Researcher: The target is the medium/long-chain acyl-CoA thioesterase YigI from Rhodobacterales: MTFKTHGDYATRARASFARQAMMTTLGAQIADVAPGQVRLTLPFNPDLTQQHGFMHAGAITSVLDTAAGFAAYTLMPEDAAVLTVELKSSLLRPAAGVRFHITGQVVKPGRTIIFTEATAMAEDGQGVHTEIARLSASMMVVQGRAFRG

The starting nanobody, numbered sequentially along its chain, is: QVQLQESGGGLVQAGGSLRLSCATSTHLSNILLMAWFRQAPGKEREFVAVLLVLPNISDYANSVKNRFTISRDNAKNTVYLQMNSLKPEDTAVYYCAARTLNGPRGGRYDFDNWGQGTQVTVSS

The predicted pose of the binder on its target:
């Protein structure tokens, strides 16, 4: 699928991602940016675990939301901002891994609303990847004077 | 405060095996991470292996993958490092380390308790 982009979408996406303090707190990093697709990595962090030592579902969901939102952002005009309208995450397996790989992608582009999805894979100490979560989300294209990115 | 006691070090021929033990003064359910580090003379302490205790997931330095295995015995509150196919470059003092539930925050692999170390010497 070929998506239309605006200017240097990748530099804008990386700059906007870098301003998100939540991703810094979680330790999430961009692995790849392409039109309509963003891949993130997230290391295991014992401070972000639930009571059984798995990464908390909230931490995983936050990174899924970010991957989907920035996937949509790569297709937005240069002066736009991305805001999540709704999301649903399905937590399929415990988040058991030493690092996690999250891919967000656009399902349907649009001028006002962009439909997205994201998946999370857990990598164990042997390099085996297991799907642990899925997200679907609707992202709003916001244009105006208040904020951008 | 958790106390850690290593044992099982010694002299072994290249190609041989040793099992190190790290006994803890607390139930393993109170520990988030258990790890092994080593330090050869004149070198910085280096990571060897880590166990994410509750989910029972392990990870290893590339230099020891497929030769070393970290494991545990909950009944004995003990973590092990099985070291196979030992090489002279594995010669070092081996330390176990723990990150506890009540330990300091602020780092992914910050460890708040350390053992005194056990010497492993691999002869050629």

Modeller: Every structure and outcome here is a computed prediction, with nothing measured in a lab.

Researcher: Should R105P, in the binder's CDR3, be avoided?

Modeller: On this parent, yes: predicted binding drops. Proline removes a positive charge and restricts the backbone, but neither version has a reliable placement on the target, so contacts cannot explain the loss.

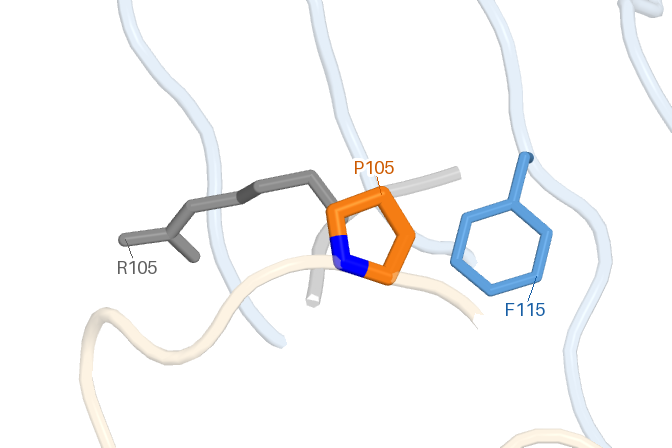
R105P is shown near target F115, with the old binder laid onto the new pose, the old side chain gray, the new one orange and the target blue. Throughout, dashed lines are the polar contacts of just the one model drawn; the text goes by what most predictions agree on, which may be fewer bonds.

Researcher: Would dropping the candidate with P55L in CDR2 and R105Q in CDR3 mean missing a better binder?

Modeller: No, modelled binding declines. The pair frees the backbone at 55 and removes the charge at 105, and the binding position stays uncertain.

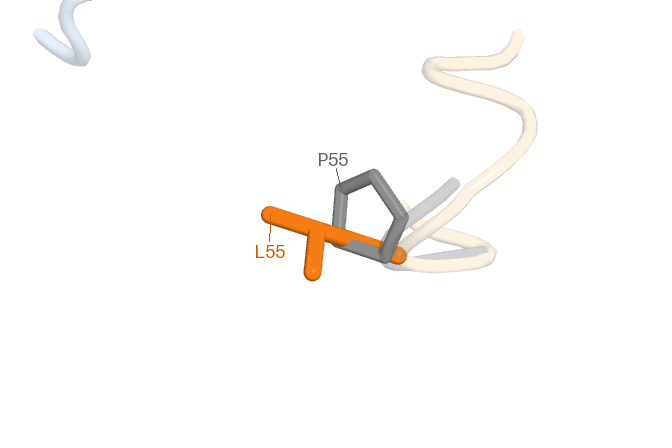
P55L is shown with the old binder laid onto the new pose and no target residue near enough to draw.

Researcher: How do L33A in CDR1 and G106R in CDR3 alter the interaction?

Modeller: They are predicted to diminish it. One trims a hydrophobic side chain and the other puts a long, charged one in place of flexible glycine. Neither can be singled out.

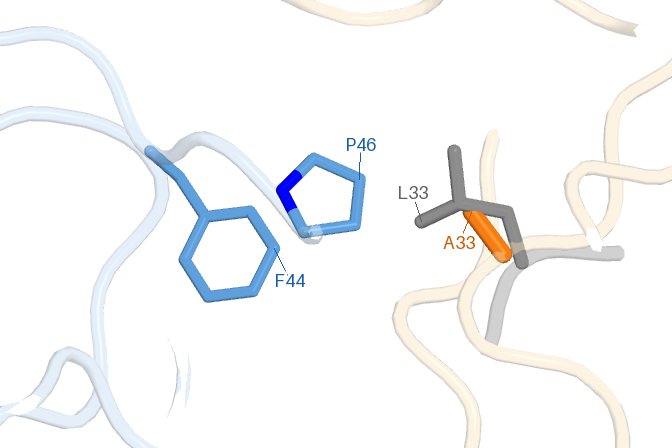
L33A is shown with target F44 and P46.

Researcher: What's the verdict on L54F in CDR2 with G107Y in CDR3?

Modeller: Unfavorable: weaker predicted binding. Two added aromatic rings still leave the nanobody without a dependable pose to interpret.

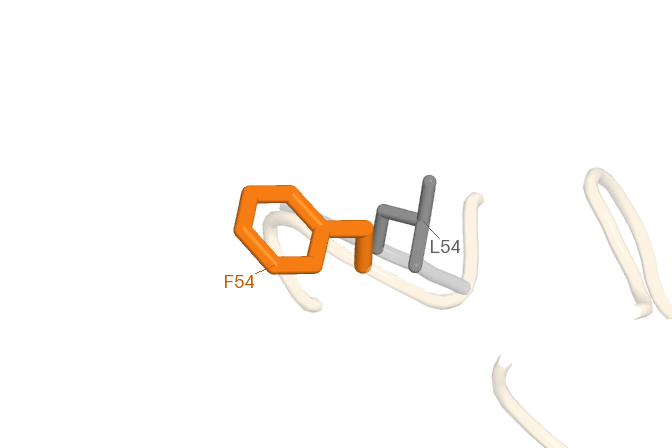
L54F is shown with the old binder overlaid on the new pose and no target residue within drawing range.

Researcher: Would P55L alone compromise the binder's hold?

Modeller: Yes, the computed hold weakens, again with no trustworthy contacts to say why. The starting design remains the parent.

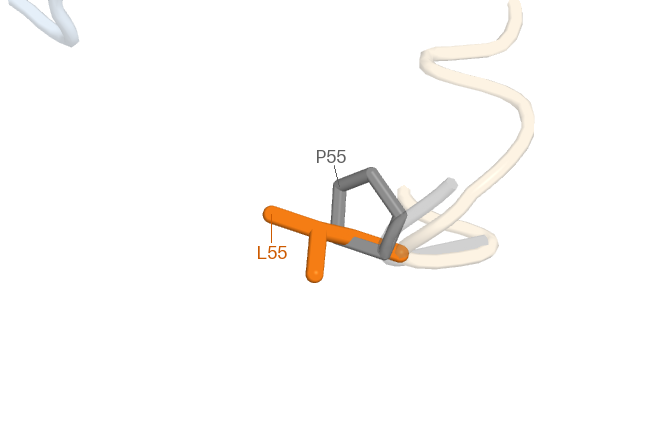
P55L is shown with the old binder superimposed on the new pose and no target residue close enough to appear.

Researcher: Should I avoid I57L in CDR2 together with D110Y in CDR3?

Modeller: No, the pair boosts predicted binding and becomes the parent. A credible pose emerges, with binder L57 against target A96 and G97, while binder Y110 makes no consistent contact. Leucine's shape may suit those small loop residues, but an indirect effect of the tyrosine is also possible.

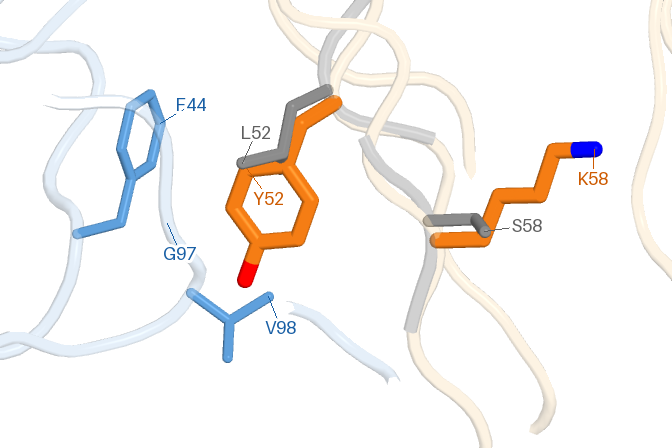
L52Y and S58K are shown with target F44, G97 and V98.

Researcher: Before building on that pair, should I avoid the candidate that precedes it, L52Y with S58K in CDR2 of the starting design?

Modeller: Yes, predicted binding drops relative to the start. The added ring and positive charge yield no reliable pose, so contacts offer no explanation. It is I57L and D110Y that carry forward.

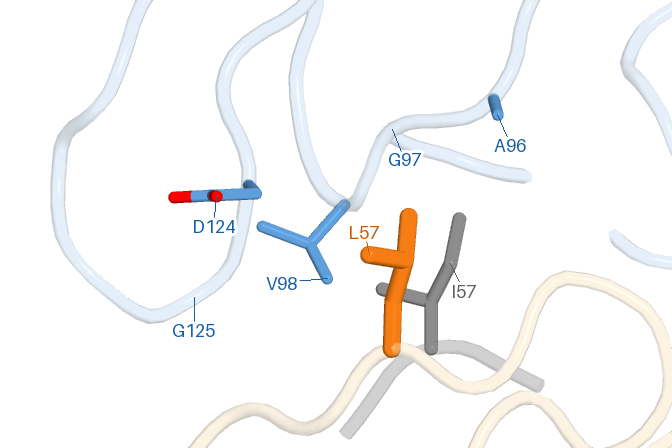
I57L is shown with target A96, G97, V98, D124 and G125.

Researcher: How does D59I, in CDR2, alter the interaction?

Modeller: It is predicted to diminish it greatly. In the parent, binder D59 rests against target V98 and forms a salt bridge with target R99. Isoleucine cannot pair with that charge, which probably explains why the candidate loses its defined pose.

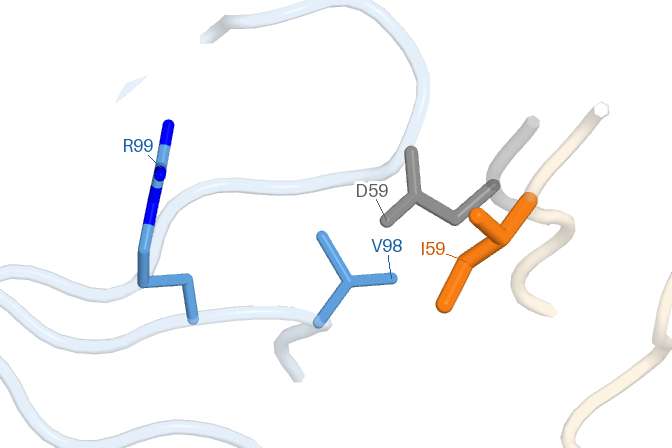
D59I is shown with target V98 and R99.

Researcher: What's the verdict on P55L in the present parent?

Modeller: Favorable: much stronger predicted binding, making this the new parent. Binder P55 touches only target F54, whereas leucine reaches target G53, F54 and A96. That broader nonpolar packing seems to outweigh a lost contact between binder L54 and target H52. The same replacement hurts the starting design, so its benefit apparently depends on I57L, D110Y or both.

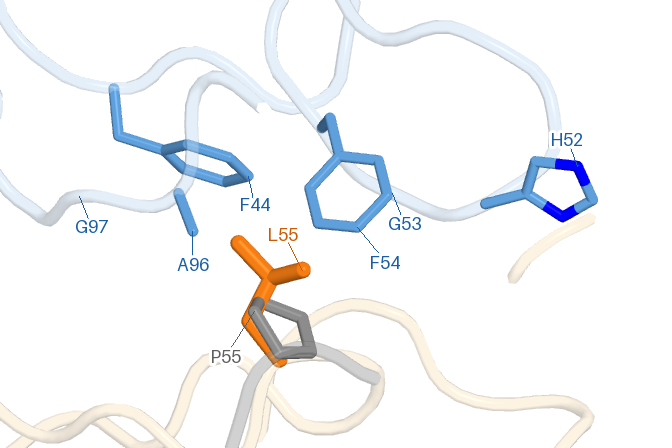
P55L is shown with target F44, H52, G53, F54, A96 and G97.

Researcher: Would L57K, in CDR2, compromise the hold?

Modeller: Yes, the modelled hold weakens sharply. Binder L57 lies against target A96 and G97, while lysine only grazes A96. This small, uncharged patch probably suits a compact hydrophobic group better than a long, charged one.

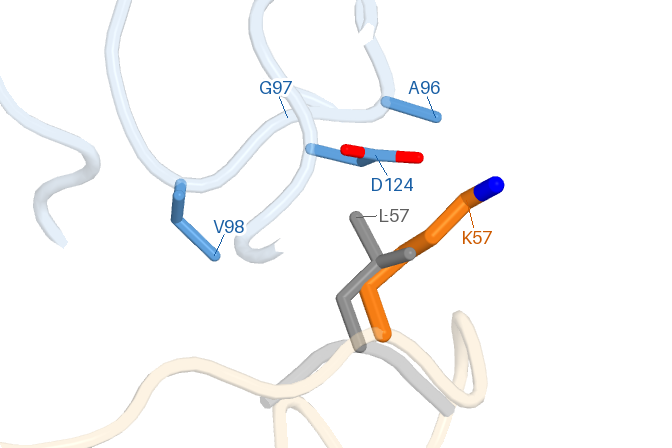
L57K is shown with target A96, G97, V98 and D124.

Researcher: Should L55Y and D59K in CDR2, combined with G106R in CDR3, be avoided?

Modeller: Yes, predicted binding falls steeply and the pose becomes unreliable. In the parent, binder L55 covers target G53, F54 and A96, binder D59 pairs with target R99, and binder G106 just brushes target D47. Lysine could repel target R99, and the two larger side chains could crowd their sites, but the effects cannot be separated.

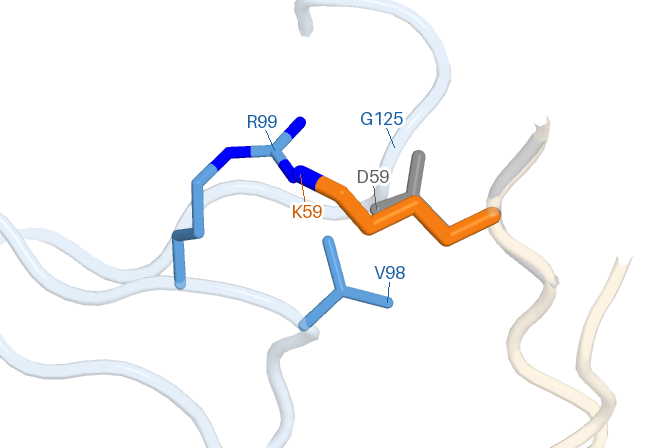
D59K is shown with target V98, R99 and G125, with the candidate laid onto the parent's pose.

Researcher: Would skipping L52Y in CDR2 with R99V in the binder's CDR3 mean missing a better design?

Modeller: No, expected binding declines heavily, and no clear pose survives. In the parent, binder L52 sits against target F44 and V98, while the binder's own R99 lies on target P46 and forms a salt bridge with target D47. Valine cannot make that bridge, and tyrosine may be too bulky for the hydrophobic patch. Either could be responsible.

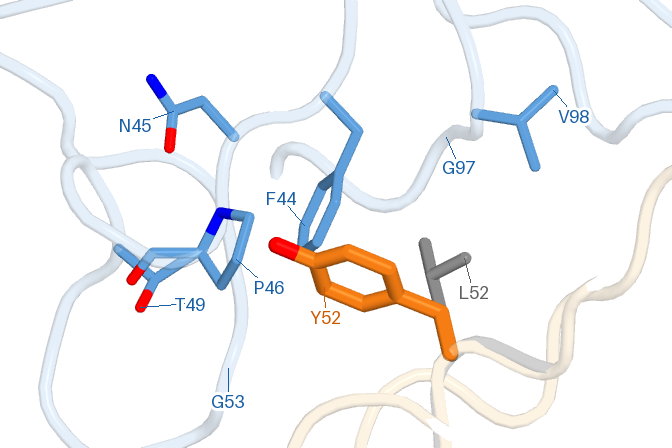
L52Y is shown on the parent's pose, with surrounding target residues including F44, P46 and V98.

Researcher: How does L57R, in CDR2, change the interaction?

Modeller: The computed interaction is greatly diminished. Arginine trades leucine's contacts with target A96 and G97 for packing against target D124, and binder L54 loses touch with target G53. Reaching an acidic neighbor evidently doesn't compensate. As with lysine, a long, positive side chain seems poorly suited here.

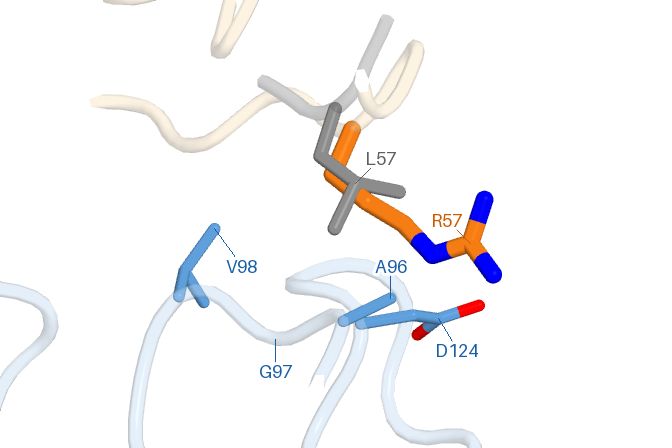
L57R is shown with target A96, G97, V98 and D124.

Researcher: What's the verdict on L52V, L54F and D59L together in CDR2?

Modeller: Unfavorable: far weaker predicted binding, with no settled pose. Valine may fall short of target F44 and V98, which binder L52 reaches, and phenylalanine adds bulk where binder L54 meets target G53. D59L removes the charge that pairs with target R99. Every candidate lacking that aspartate fares badly, though only D59I isolates the position.

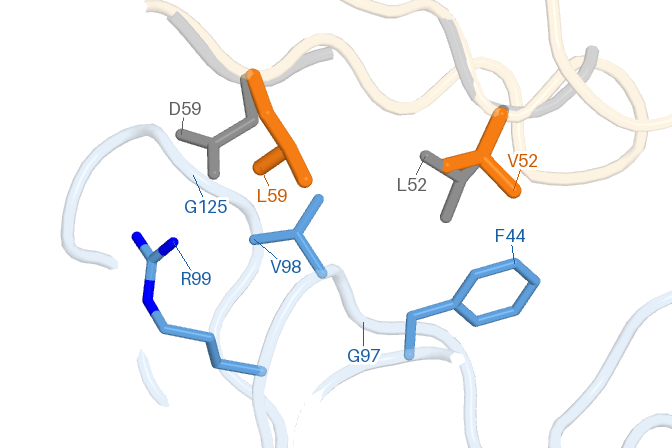
D59L and L52V are shown on the parent's pose with target F44, G97, V98, R99 and G125.

Researcher: Would L32M in CDR1, with G103A and R105P in CDR3, compromise the hold?

Modeller: Unlikely: the hold is predicted to tighten, and all three are kept. Binder M32 touches target P46 just as leucine does, and position 103 has no consistent contact either way. Binder P105 only skims target D47, where arginine packs, but binder G106 gains a backbone hydrogen bond to D47. Binder L54 also loses its contact with target G53.

Proline and alanine may steady CDR3 in a shape that offers its backbone to the aspartate. However, R105P alone hurts the starting design, and no single replacement can take the credit.

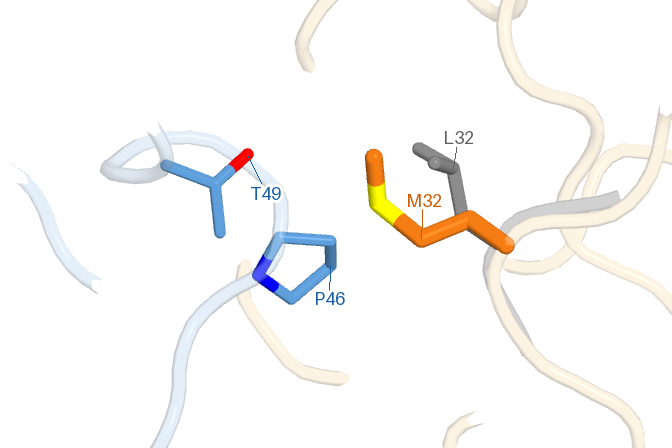
L32M is shown with target P46 and T49.

Researcher: Which design is best overall?

Modeller: The one carrying L32M, P55L, I57L, G103A, R105P and D110Y. It is predicted to bind far better than the start, with moderate confidence in its interface: QVQLQESGGGLVQAGGSLRLSCATSTHLSNIMLMAWFRQAPGKEREFVAVLLVLLNLSDYANSVKNRFTISRDNAKNTVYLQMNSLKPEDTAVYYCAARTLNAPPGGRYYFDNWGQGTQVTVSS

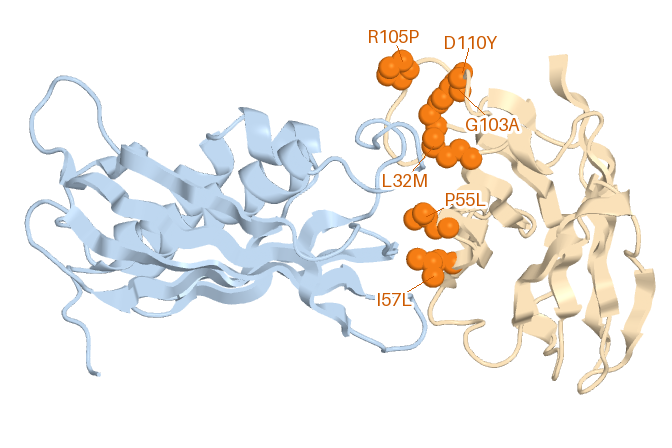
The whole final complex is shown with the target pale blue, the binder pale orange and the side chains that differ from the start as orange spheres.

Researcher: What does this target want from a binder?

Modeller: The predictions favor medium-sized hydrophobic side chains in CDR2 beside an acidic anchor. Binder L52 meets target F44 and V98, binder L55 covers target G53, F54 and A96, and binder L57 now lies against target G97 and D124. Binder D59 supplies the negative charge for target R99, which also has the like-charged binder framework residue K65 nearby.

They also favor a mix of packing and polar bonds along target P43 to D47. Binder M32, L33 and R99 gather on target P46. Target D47 takes a salt bridge from binder R99 and hydrogen bonds from the backbone of binder G106 and G107. Binder R108 rests on target P43 and N45 and hydrogen-bonds to the backbone of target F44.

The clearest things to avoid in the binder are a long, positive side chain at 57 and loss of the aspartate at 59. The predictions also disfavor aromatics at 52, 54 or 55, arginine at 106 and valine at 99, although that evidence comes only from combined replacements.